Mutating a nanobody against a Cytophagales DUF469 protein

The target is a DUF469 domain-containing protein from Cytophagales, possibly one domain of a longer chain. Its binding site covers a helix, a strand and the loop between them.

Target sequence: MKDDKEILFRIEFTRKLTEAEQDVAIDSFIDLLETNGLLWGGGGGLTYIMGGLSHKNDDFFNETKVKNLLLRWVNQTPLAASIDFNIDFSD

Starting nanobody: QVQLVESGGGLVQAGDSLTLSCAASGRTSSILYLGWFRQHPGKEREFVASIDTDDDSTYYADSVKGRFTISRDDVKNMVYLQMNSLKPEDTAVYYCAALGYSDSSSSDRVKYYWGQGTQVTVSS

Numbering is sequential along each chain, with no antibody scheme, and residues belong to the nanobody unless labelled as the target's. Every structure and binding effect here was computed, and none was measured. Each candidate was made from the best design so far, the template, and compared with it.

1. Y33N/S107L/V110W. In CDR1, Y33 lay against target helix residues L71, R72 and N75. In CDR3, S107 grazed target D84 and N86, while V110 contacted target L71 and I83 and paired with the I83 backbone. Computed binding went down sharply, and no reliable pose emerged. Losing the ring or forcing in a bulky tryptophan could each be responsible.

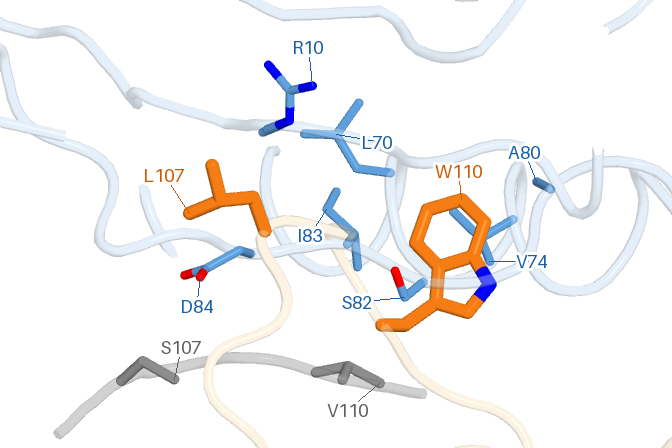
V110W and S107L laid onto the template's pose near target V74, I83 and D84, with old side chains gray, new ones orange and target residues blue. Throughout, dashed lines are the polar contacts of just the one model drawn; some don't hold up in repeat predictions, and the text doesn't count them.

2. Y33V. This changed only the tyrosine lying across target L71, R72 and N75. The candidate scored far below the template and could not be placed with confidence. Valine is hydrophobic, but probably too short to cover the same stretch of helix.

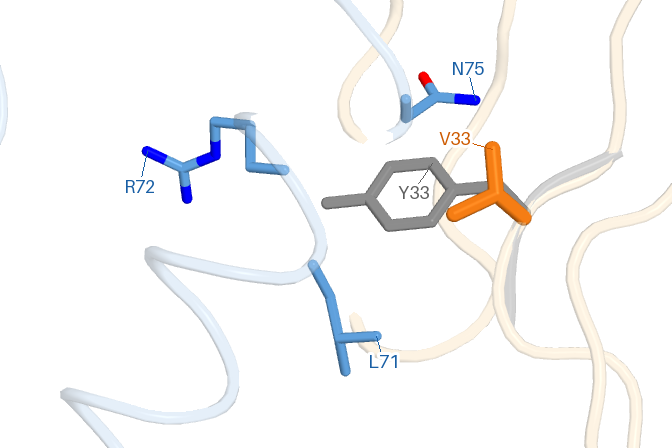
Y33V overlaid on the template's pose beside target L71, R72 and N75.

3. Y33A/D108Y/R109Y. Besides the helix-facing tyrosine, this replaced two CDR3 residues. D108 had a salt bridge to target K67 and both packed and backbone-paired with target F85, while R109 rested on target D84. The set was predicted to be strongly deleterious, leaving no dependable pose. Removing the Y33 ring might suffice to explain that, so little can be said about the new tyrosines.

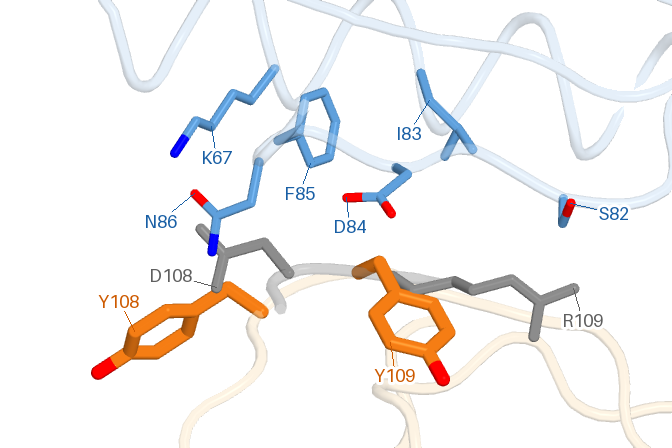
D108Y and R109Y overlaid on the template's pose near target K67, D84 and F85.

4. K111E. This CDR3 lysine only brushed target A81 and S82. The charge reversal was predicted to stabilize the complex, and the candidate became the template. Glutamate made equally little contact, but R109 gained a hydrogen bond to target S82 and D108 lost its salt bridge to target K67. Removing a positive charge next to R109 may have helped the loop settle.

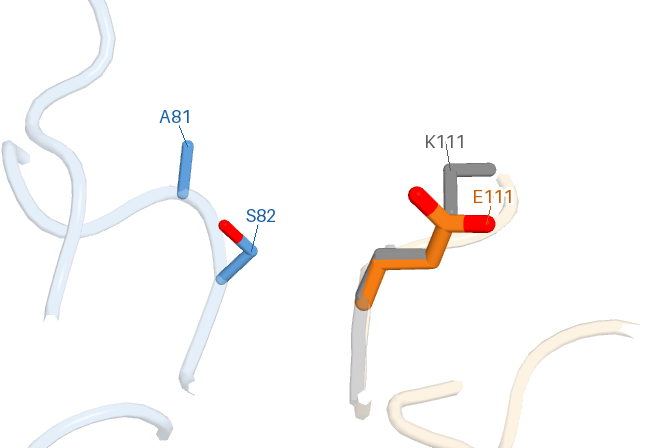
K111E beside target A81 and S82.

5. Y59F/S104F/E111R. Y59 in CDR2 hydrogen-bonded to target R72 and leaned on R72 and Q76. S104 in CDR3 had no lasting contact, and E111 skimmed target A81 and S82. Predicted binding was greatly reduced. F59 kept the packing but lacked the hydroxyl for the hydrogen bond, while F104 and R111 added nothing at the interface. The lost bond and the restored positive charge are both plausible causes.

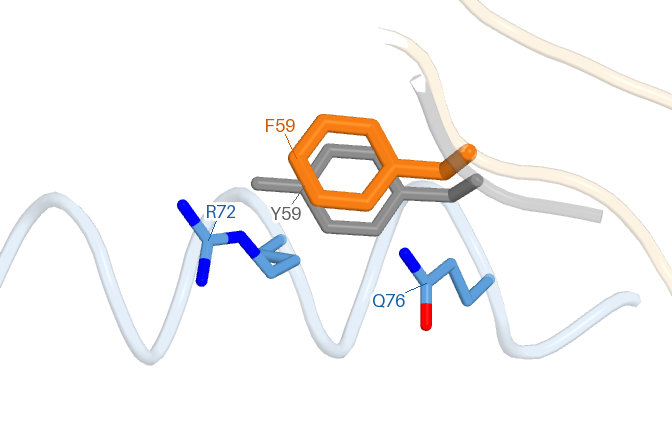
Y59F beside target R72 and Q76.

6. Y33L/D108N/V110I. Y33 covered target L71 and N75, D108 touched target F85 and N86, and V110 touched target L71 and I83. The latter two also paired with the target strand's backbone. These mutations were predicted to destabilize the complex severely, and the pose became uncertain. Leucine may be a poor substitute for a flat ring, though the other changes could have contributed.

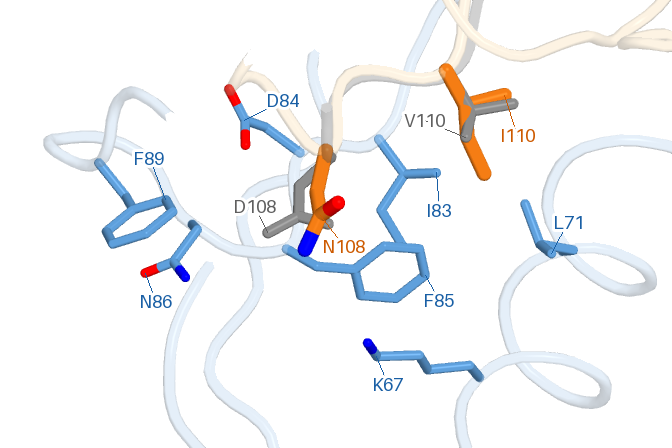
D108N and V110I overlaid on the template's pose near target L71, I83 and F85.

7. S107T. The serine had no persistent target contact in this template. The candidate scored below it. Threonine just reached target F85, while neighbouring D108 stopped packing against that residue. Its branched side chain may have nudged the loop out of position.

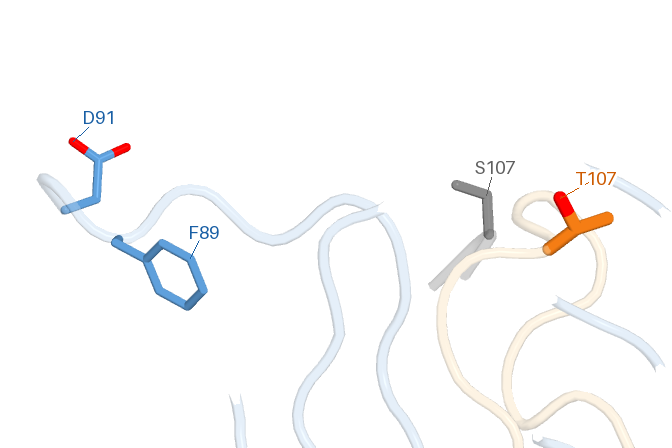
S107T with target F89 and D91.

8. D108L. The aspartate sat against target F85 and N86, with a backbone hydrogen bond to F85. Computed binding fell steeply. Leucine kept all those contacts, so they do not explain the drop.

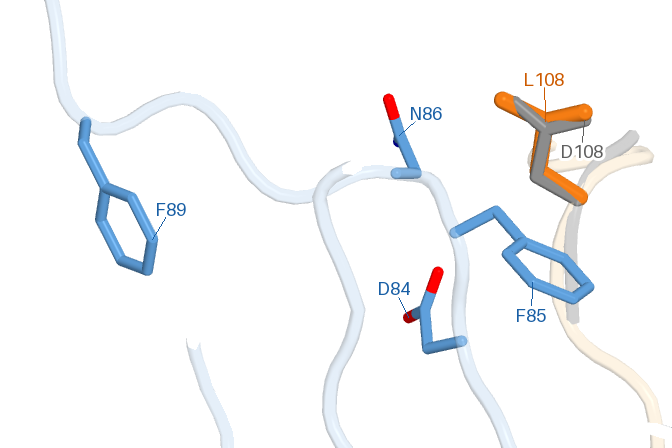
D108L near target D84, F85 and N86.

9. L32R/S50G/S107T. L32 in CDR1 touched target L71, S50 in CDR2 hydrogen-bonded to target N75, and S107 had no regular partner. The combination scored far below the template, with no trustworthy pose. It put a charge at a hydrophobic contact, removed a bonding hydroxyl and repeated an unfavorable threonine, so there were several possible causes.

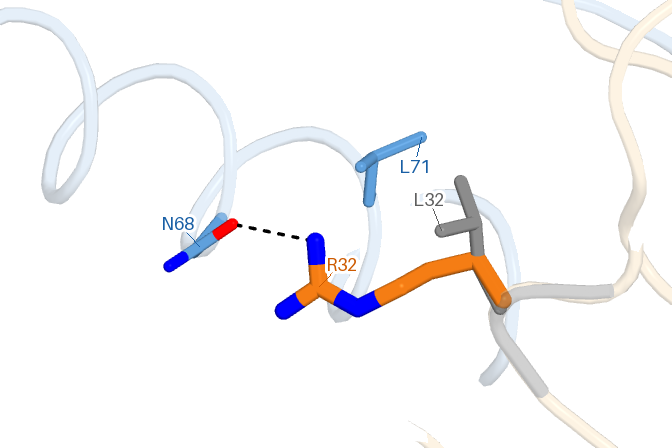
L32R beside target N68 and L71.

10. Y33K/D108N/Y112T. Y33 lay on target L71 and N75, and D108 on target F85 and N86. Y112 in CDR3 hydrogen-bonded to the target's V74 and N75 backbone and N75 side chain, and rested on target A81. Predicted binding was much reduced, and no convincing pose was found. Threonine probably could not span the distance Y112 did, but the loss of Y33 confounded the comparison.

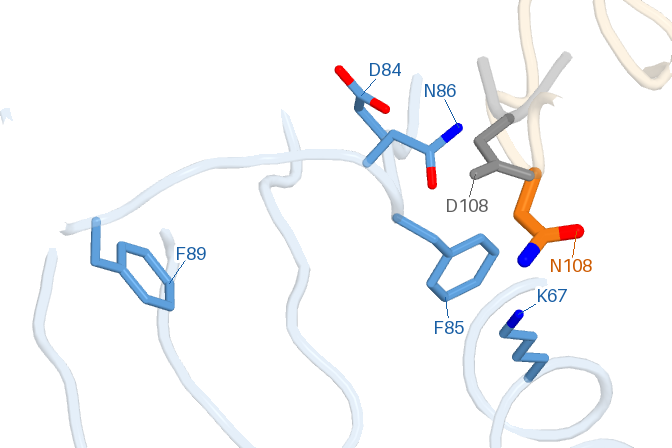
D108N near target K67, F85 and N86.

11. G100A/D108L/Y112R. G100 in CDR3 had no stable contact, D108 paired with target F85, and Y112 bonded to target V74 and N75 at the end of the helix. Computed binding went up, and all three mutations entered the template. R112 hydrogen-bonded to the backbone of target V74, N75, T77 and A80, and its own backbone paired with target A81. L108 touched target F85 without the backbone bond, and A100 had no steady partner. Elsewhere, Y59 lost contact with target Q76, and framework E44 came near the like-charged target E21. Arginine suits the exposed carbonyls at a helix end, making it the likeliest contributor, especially as D108L alone had scored poorly. It was never tested separately, however.

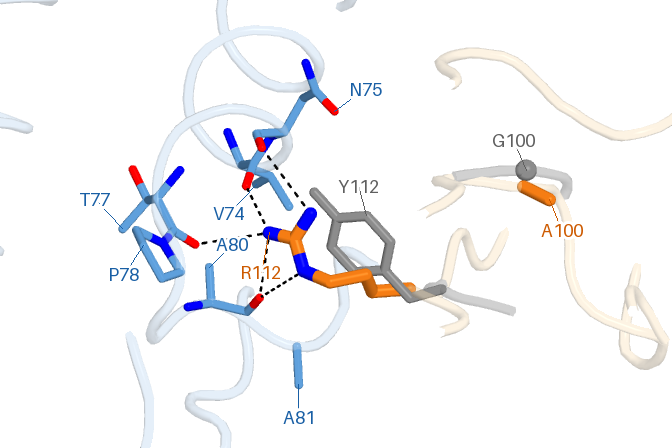
Y112R and G100A with target V74, N75, T77, A80 and A81.

12. Y33D. The tyrosine still packed against target L71 and N75. This mutation was predicted to be highly deleterious. Aspartate kept contact with target N75 but lost L71, suggesting that a short, charged group could not replace the ring's broad surface.

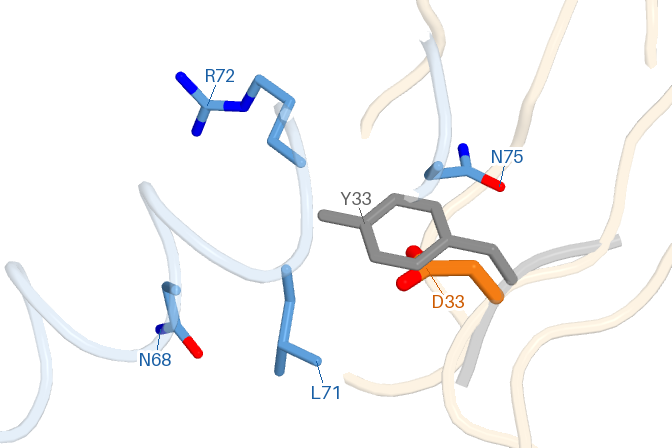
Y33D beside target L71, R72 and N75.

13. E111M. The glutamate made only glancing contact with target A81 and S82. Predicted binding was essentially unchanged, and the template kept E111. Methionine touched the same residues just as lightly. The earlier gain from K111E may therefore have come from removing the lysine more than from adding an acid.

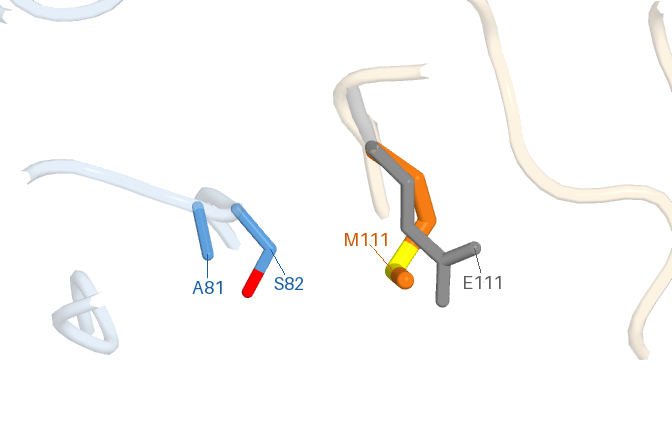
E111M beside target A81 and S82.

14. V110A. The valine touched target L71 and shared a backbone hydrogen bond with target I83. The candidate scored above the template and replaced it. Alanine kept the backbone bond and gave up the L71 contact, which L99 in CDR3 picked up. S107 also gained a backbone-mediated hydrogen bond to target K67. A smaller side chain may have let the loop sit closer.

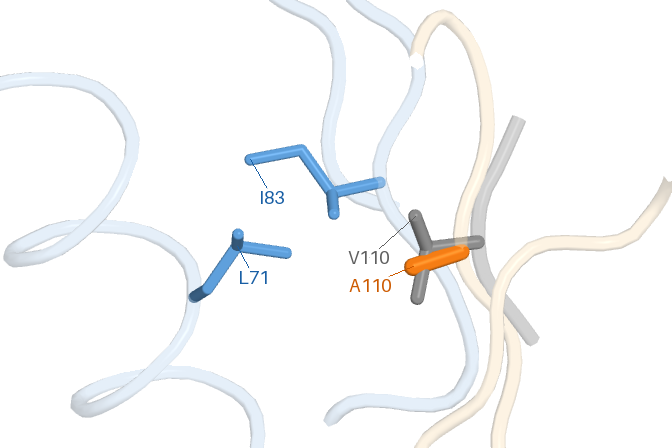
V110A beside target L71 and I83.

15. Y33Q/Y59E/R109N. Y33 contacted target L71, R72 and N75, Y59 packed and hydrogen-bonded with target R72, and R109 formed a salt bridge with target D84. The set was predicted to destabilize the complex heavily, and gave no credible pose. Contacts with both helix and strand were disturbed at once, so no single mutation could be blamed.

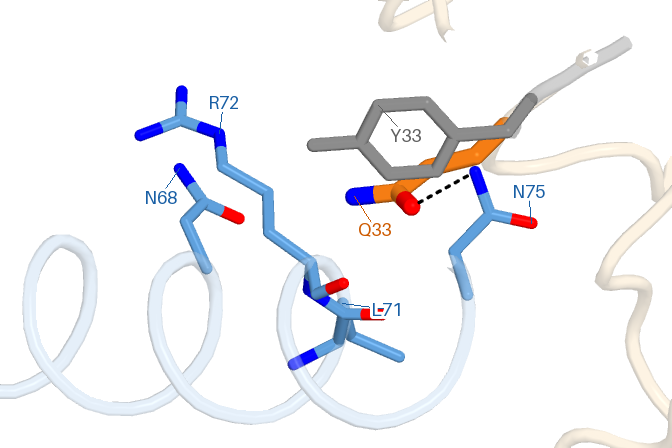
Y33Q beside target L71, R72 and N75.

16. S107D. The serine was linked to target K67 by a hydrogen bond involving backbone. The mutation was predicted to be neutral, so S107 stayed. Aspartate kept that bond and formed no salt bridge with the lysine, which may be why its charge brought no benefit.

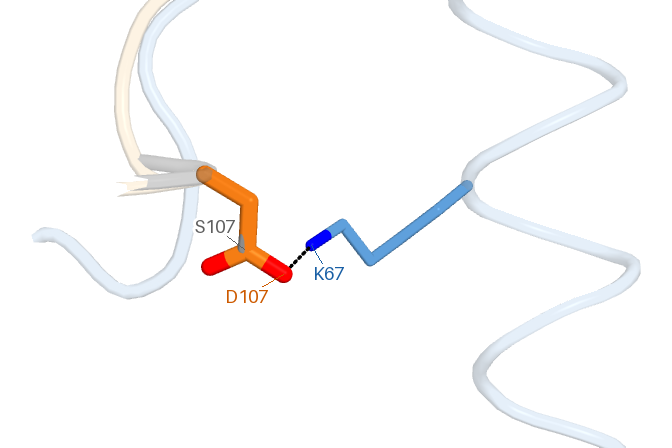
S107D beside target K67.

The best design was candidate 14, carrying G100A/D108L/V110A/K111E/Y112R, all in CDR3. It had a confidently modelled interface and scored far above the starting nanobody.

Final sequence: QVQLVESGGGLVQAGDSLTLSCAASGRTSSILYLGWFRQHPGKEREFVASIDTDDDSTYYADSVKGRFTISRDDVKNMVYLQMNSLKPEDTAVYYCAALAYSDSSSSLRAERYWGQGTQVTVSS

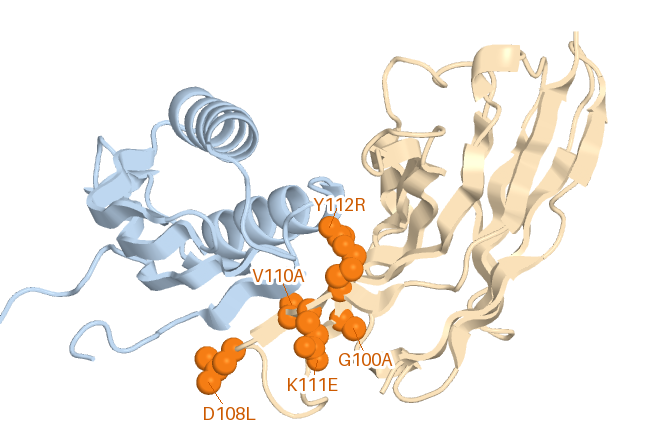
The final complex, with the target pale blue, the nanobody pale orange and side chains that differ from the start as orange spheres.

On the target helix, the predictions favor keeping Y33 across L71, R72 and N75. Every candidate that replaced it scored far lower, including two single mutants, although no other aromatic was tried. They also support retaining hydrophobic L32 and L99 at target L71, and the hydroxyls of S50 and Y59 for target N75 and R72, though none of these was tested alone.

Along the target strand, the favored design paired its backbone at 108, 110 and 112 with target F85, I83 and A81. It had a small side chain at 110, a glutamate or methionine at 111, an arginine at 109 facing target D84, and another at 112 capping the target helix. The predictions argue against threonine at 107, probably against positive charge at 111, and against introducing leucine at 108 without its accompanying mutations.